Designing a minibinder against proteic killer suppression protein

The target is proteic killer suppression protein from Candidatus Thermokryptus mobilis: MKNWDEKKVLHLMKGSKKYITILPYSEFKKMERMVLRGMKVDKRKYDVRFKEELLVDLLSCFKGDVAKMAGFIERVNLLRDEPYPNGCEKLEGEIYKILIDDLFLFYRVDEKLRLITVVLVEVAG

The starting binder is: QSVIVRFLPNGTIQIERPGYPYAVTINLKDFNMKEENYEKLIEKIERLIELIKNGELTEEEAKETLKEFAEILAELIEDGEDEVKSEDELRQ

Modelled complex:
Amino acid sequence: MKNWDEKKVLHLMKGSKKYITILPYSEFKKMERMVLRGMKVDKRKYDVRFKEELLVDLLSCFKGDVAKMAGFIERVNLLRDEPYPNGCEKLEGEIYKILIDDLFLFYRVDEKLRLITVVLVEVAG
Amino acid sequence: QSVIVRFLPNGTIQIERPGYPYAVTINLKDFNMKEENYEKLIEKIERLIELIKNGELTEEEAKETLKEFAEILAELIEDGEDEVKSEDELRQ
């Protein structure tokens, strides 16, 4: 009936909608590549990652305002195309600072890996 | 401490740890949330990250974690049955 690989892909569903999926890492990478191809198709684009320590704090900043969070995330993802937009400020080391919406975003750029790591987010003002 | 977090414009959060056999995606799109229930959701996401970070996410822990999420989501999202399904069950 089932093999052990099938048991590793688990979906939490409500109706036909998937909310949470836990899956093998190899399947995750396949899915990521296929699902995000329209968003991340060019190897010249940067990958944008957040330090894990920021996830809870970031989600907490929006207090359930999913529309505000989605707008913020959309603007952060523009760094994939342009890591040094107008208004960014270079700080010590490889750290850059930019204001997005009402939050200061601090990020590191690794040009060799084409990787942007968000290391800190602060409420402005 | 190698957990990677990505936020996608479509409302998906991706949590992975290179070298670890499992990864997680979470779709927060379409949540209508009371602030209290949002905090509970955040706590469960934090626990899931810790399980991945510490290498403790087994199939049993995954199912238990998803059941806990289901309880929270039942309070947040109106109609529809909360179900944990394998990929093969979905492809029926």

All structures and binding outcomes here are computed rather than measured.

What happens when the binder takes Ile42Arg and Lys53Glu?

Result: Computed binding goes down sharply, so the parent sequence, the best design so far, stays. Ile42 rests against target Val56 and Leu59, and Lys53 forms a salt bridge with target Glu52. The mutant cannot be placed reliably, but burying one charge and reversing another could each hurt.

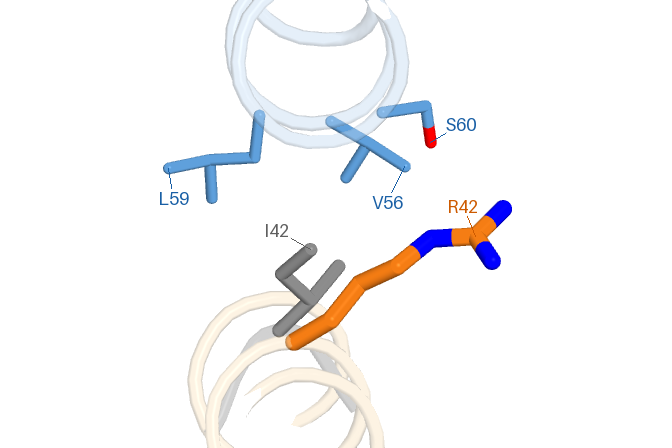
Ile42Arg near target Val56, Leu59 and Ser60, with the old side chain gray, the new one orange and target residues blue. Throughout, dashed lines are the polar contacts of just the one model drawn; the discussion ignores those that don't recur across predictions.

Can the binder's second helix accept Leu66Glu?

Result: The mutant underperforms in silico and is dropped. Its placement is uncertain, but Leu66 covers target Ile20 and Ile22, a greasy surface that probably cannot compensate a carboxylate for losing its water.

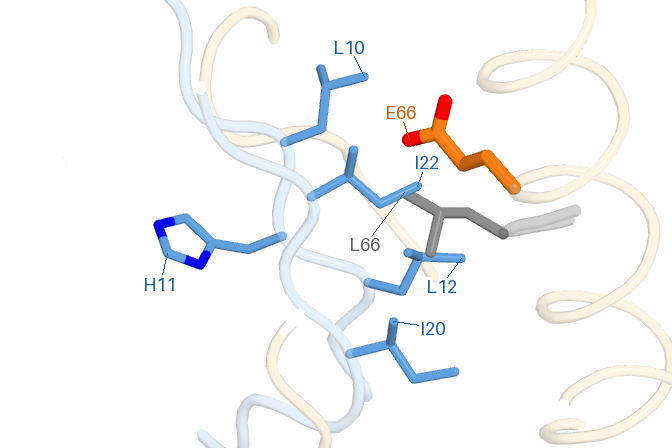
Leu66Glu beside target Leu10, Ile20 and Ile22.

How does Ala23Glu affect the binder's third strand?

Result: Predicted binding is far weaker, and alanine stays. Ala23 pairs its backbone with target Leu23 and touches target Phe28. No dependable complex emerges with glutamate, which may be too long and polar here.

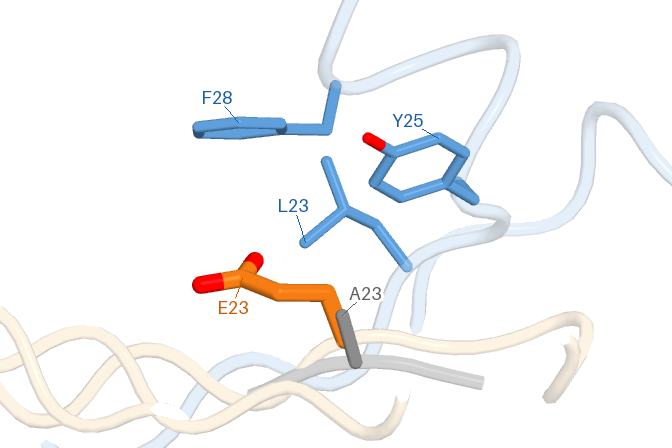
Ala23Glu with target Leu23, Tyr25 and Phe28.

What about Ile13Lys with Glu16Asn in the binder's second strand?

Result: The pair underperforms badly in silico and is discarded. Ile13 contacts target Leu55, while Glu16 hydrogen-bonds to target Tyr25 and lies against Phe28. A charge beside leucine is a plausible cost, though the new contacts are unknown.

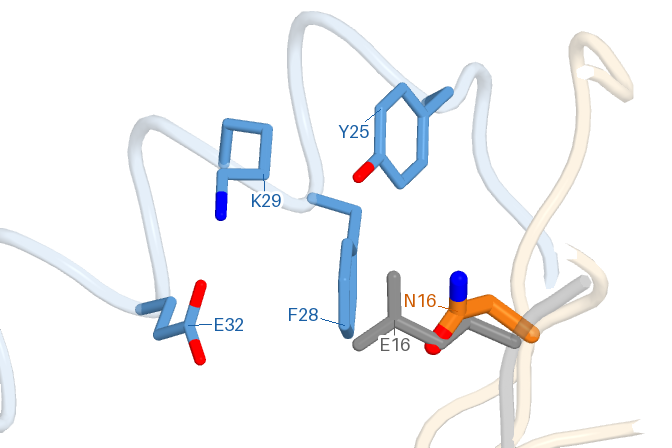
Glu16Asn among target Tyr25, Phe28, Lys29 and Glu32.

Do Val3Tyr and Val5Ile suit the binder's N-terminus?

Result: Computed binding goes down, and both valines stay. Each touches target Glu52, and Val5 also pairs with the backbone of target Phe50. Larger side chains may crowd this spot, but the model is too uncertain to show it.

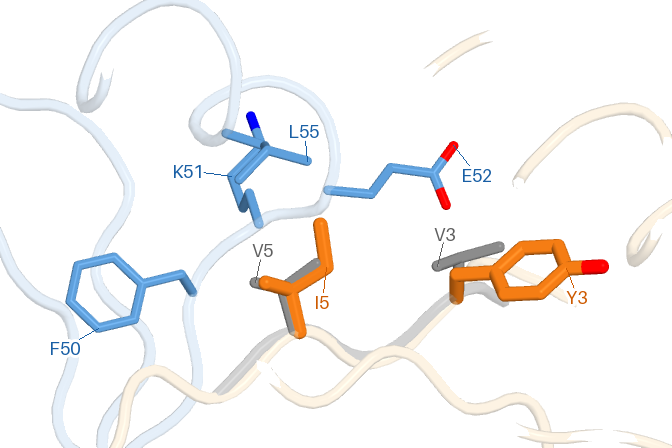
Val3Tyr and Val5Ile near target Phe50, Glu52 and Leu55.

How does the binder fare with Arg6Gly, Ile26Lys and Leu90Phe?

Result: It is predicted to bind much more weakly, so none is kept. On the target, Arg6 forms salt bridges with Glu32 and Asp47, Ile26 meets Ile20, and Leu90 meets His11 and Met13. The mutant has no trustworthy placement; lost salt bridges and a lysine facing isoleucine could both contribute.

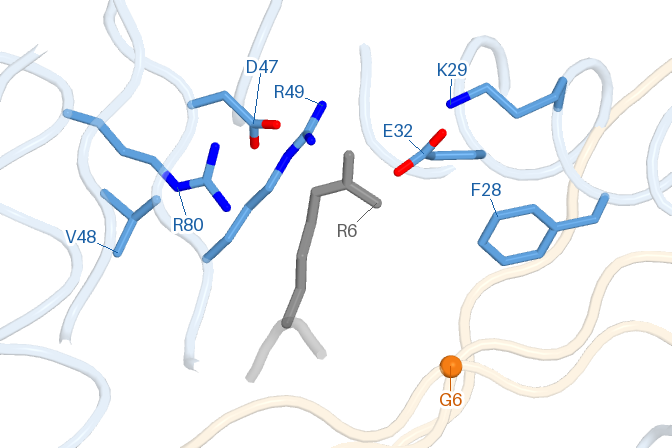
Arg6Gly, laid onto the earlier pose, near target Glu32, Asp47 and Arg49.

What do Tyr20Asp, Lys29Met and Leu66Phe do to the binder?

Result: Computed binding is about level, and the parent sequence stays. Phe66 keeps target Ile20 and Ile22 and adds Leu10, His11 and Leu12. Met29 reaches target Ala70, while position 20 still only grazes target Tyr25. Position 66 seems to tolerate another hydrophobic residue, but the added contacts bring no net gain.

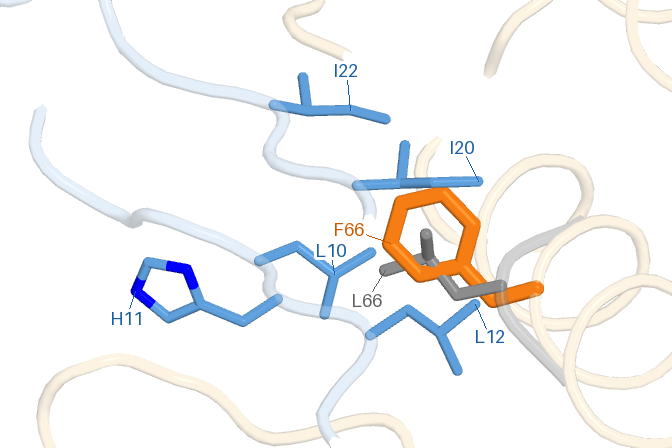
Leu66Phe against target Leu10, His11, Leu12, Ile20 and Ile22.

How does the binder respond to Ile13Tyr alone?

Result: It underperforms in silico, and isoleucine remains against target Leu55. The mutant's arrangement is unresolved. Together with the earlier lysine mutant, this suggests that the site prefers a compact, nonpolar side chain.

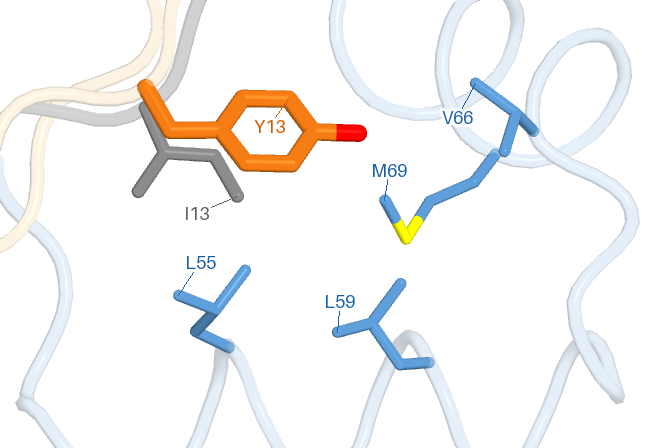
Ile13Tyr near target Leu55, Leu59, Val66 and Met69.

What follows from Pro9Val, Glu16Tyr and Ala62Tyr in the binder?

Result: Weaker binding is predicted, and the set is dropped. In the parent sequence, Pro9 touches target Met39 and Asn77, Glu16 target Tyr25 and Phe28, and Ala62 target Ile22. Crowding is possible, but without a reliable structure no single substitution can be blamed.

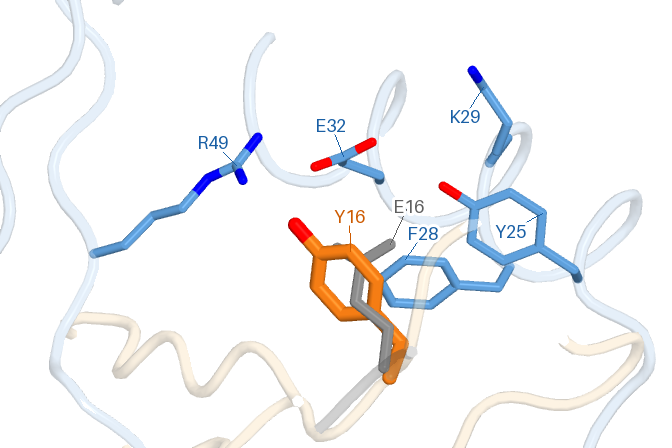
Glu16Tyr beside target Tyr25, Phe28 and Glu32.

What if the binder pairs Val5Ile with Ile4Tyr?

Result: Computed binding hardly moves, and neither is kept. Tyr4 lies against target Arg49 as isoleucine does, and Ile5 retains valine's contacts while adding target Leu55. This hints that Val3Tyr is the costlier part of the earlier pair.

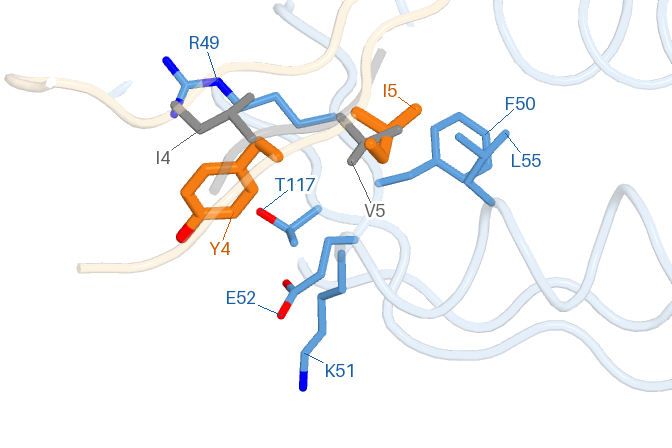
Ile4Tyr and Val5Ile with target Arg49, Phe50 and Leu55.

Can the binder accommodate Ala23Pro, Thr25Glu and Ile49Met?

Result: Computed binding falls steeply, leaving the parent sequence in place. Ala23 and Thr25 pair with the backbone of target Leu23 and Thr21, while Ile49 only brushes target Leu55. Proline lacks an amide hydrogen and could disrupt that pairing, although no credible complex confirms this.

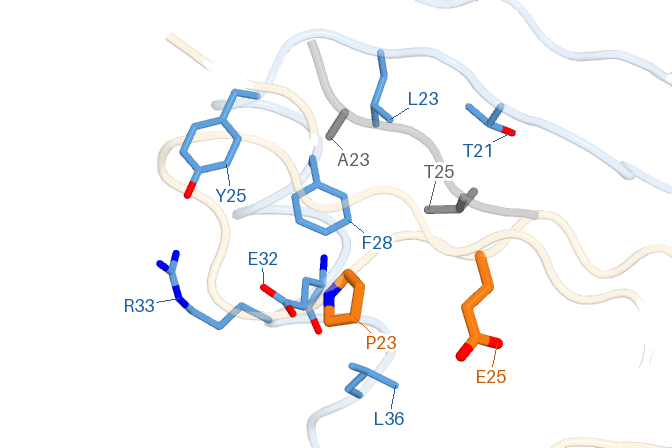
Ala23Pro and Thr25Glu, laid onto the earlier pose, near target Thr21, Leu23 and Phe28.

How does Lys85Tyr affect the binder's fourth strand?

Result: The mutant outperforms the parent sequence in silico and replaces it. Lys85 pairs with the backbone of target His11; Tyr85 instead pairs with target Met13, leans on it and hydrogen-bonds to the backbone of target Gly15. The strand apparently slides by two residues, and binder Val84 gains target Leu12 and Lys14. The new packing seems to outweigh losses that include binder Asp82's salt bridge to target Lys14.

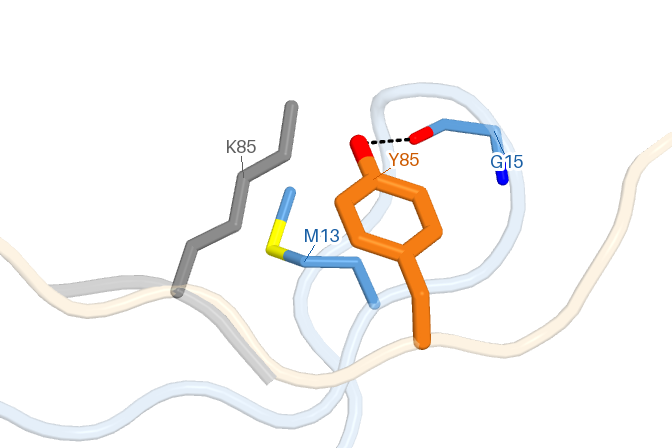
Lys85Tyr with target Met13 and Gly15, the old binder laid onto the new pose.

What does Glu87Asp do in that same strand?

Result: Computed binding goes down, so glutamate stays. Glu87 pairs with the backbone of target His11, whereas Asp87 pairs with target Val9 while still hydrogen-bonding to His11. Binder Asp82 and Val84 lose packing, suggesting that the strand slips partway toward its former alignment.

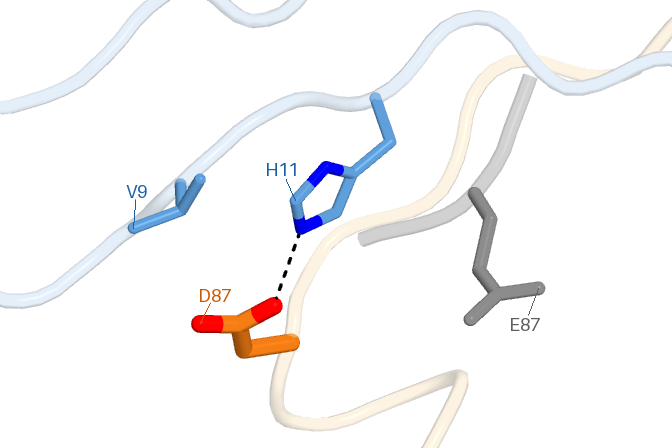
Glu87Asp with target Val9 and His11, the old binder laid onto the new pose.

Do Ile49Val and Ser86Ile suit the binder?

Result: Tighter binding is predicted, and both carry forward. Val49 largely withdraws from target Leu55, and Ile86, like serine, scarcely reaches target His11 and Leu12. Binder Asp30 gains target Tyr19, but the contacts do not readily explain the improvement.

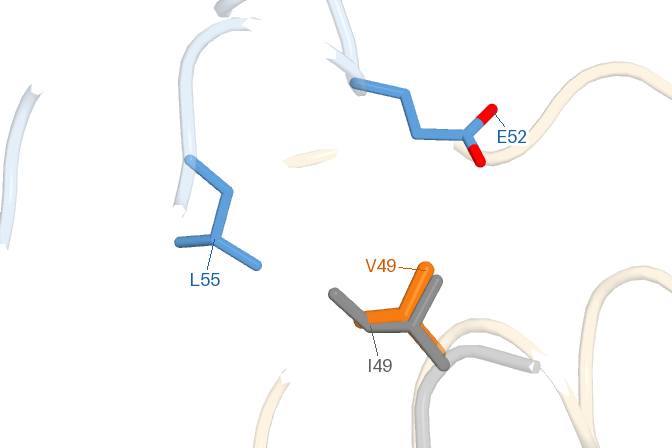
Ile49Val near target Glu52 and Leu55.

What about Glu59Asp in the binder's second helix?

Result: Computed binding is essentially unchanged, and glutamate stays. The shorter aspartate keeps target Trp4 but loses the salt bridge to target Lys8. Either that bridge matters little or new contacts elsewhere offset it.

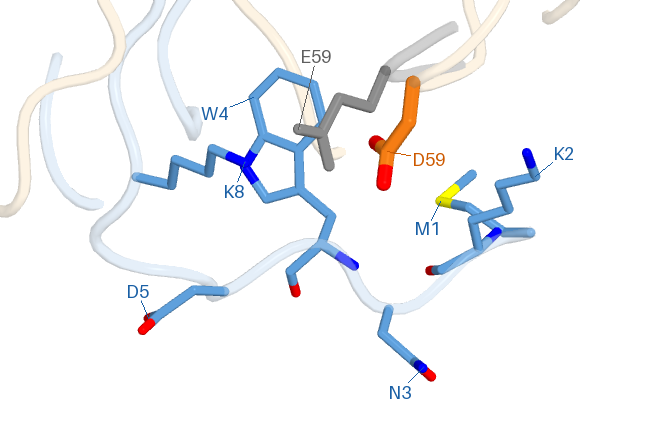
Glu59Asp beside target Trp4 and Lys8.

How does the binder fare with Thr25Ile and Phe31Leu?

Result: Computed binding goes up, and this becomes the parent sequence. Ile25 preserves the backbone pairing with target Thr21 and extends its contacts from target Phe28 to Leu23 and Met31. Leu31 keeps target Tyr19 but loses target Lys14. Isoleucine plausibly suits its hydrophobic neighbors better than threonine, though neither substitution is tested alone.

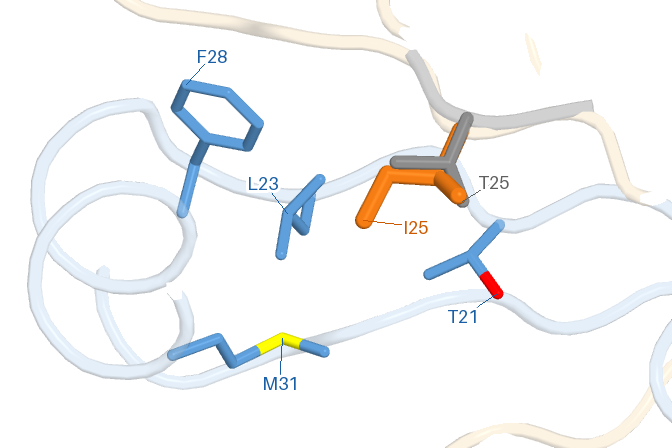
Thr25Ile among target Thr21, Leu23, Phe28 and Met31.

What happens when the binder takes Gly11Leu, Pro18Lys and Val84Leu?

Result: It is predicted to bind more tightly, and all three are kept. Leu11 reaches target Met69 and Ala70, where glycine makes no lasting contact. Leu84 touches target Leu12 as well as Lys14, while Lys18 merely skims target Tyr25. Binder Met33 also gains target Gly64 and Val66, so broader nonpolar contact may explain the joint gain.

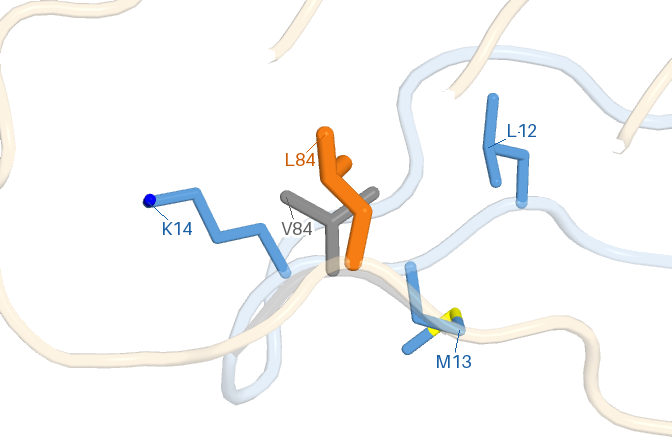
Val84Leu beside target Leu12, Met13 and Lys14.

What do Leu11Phe, Tyr38Val and Ile42Phe do to the binder?

Result: The mutant underperforms by a wide margin in silico and is discarded. Phe11 adds target Val66, and Phe42 trades target Val56 and Ser60 for Leu55 and Met69. Val38 loses tyrosine's hydrogen bond to the backbone of target Leu59. That loss, or crowding by the new rings, may be responsible.

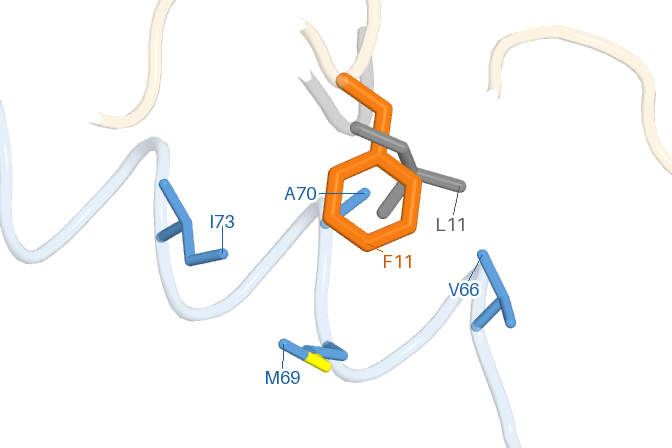
Leu11Phe near target Val66, Met69 and Ala70.

How does the binder respond to Glu16Ile alone?

Result: It performs about equally in silico, and the parent sequence stays. Ile16 still lies against target Tyr25 and Phe28. It gives up a hydrogen bond to target Tyr25 and a salt bridge to target Lys29 but escapes the like charge of target Glu32, effects that may cancel.

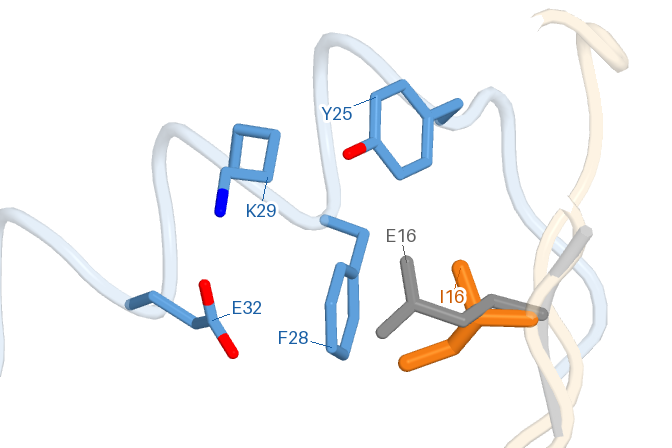
Glu16Ile among target Tyr25, Phe28, Lys29 and Glu32.

The best design overall carries Gly11Leu, Pro18Lys, Thr25Ile, Phe31Leu, Ile49Val, Val84Leu, Lys85Tyr and Ser86Ile, and is predicted to bind far more tightly than the start. Its sequence is: QSVIVRFLPNLTIQIERKGYPYAVIINLKDLNMKEENYEKLIEKIERLVELIKNGELTEEEAKETLKEFAEILAELIEDGEDELYIEDELRQ

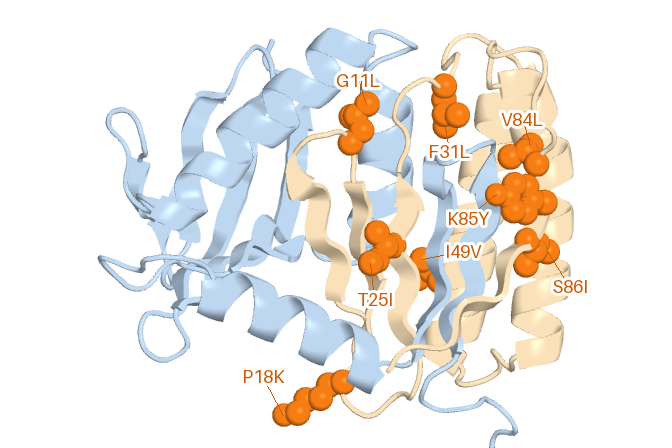
The final complex, with the target pale blue, the binder pale orange and side chains that differ from the start as orange spheres.

What does this target want from a binder?

The predictions favor backbone pairing flanked by hydrophobic side chains. Binder position 5 pairs with target Phe50, positions 23, 25 and 27 with target Leu23, Thr21 and Tyr19, and positions 85 and 87 with target Met13 and His11. Single substitutions support tyrosine at 85, glutamate at 87, a small residue at 23, isoleucine at 13 and a nonpolar residue at 66. Isoleucine at 25 and leucines at 11 and 84 are favored only as parts of combinations.

The predictions disfavor charge on hydrophobic patches, most directly at binder positions 23 and 66. Combined substitutions also caution against proline in the third strand, arginine or a ring at 42, and removing the polar contacts of binder Arg6, Tyr38 or Lys53. The salt bridges at binder positions 16 and 59 appear dispensable.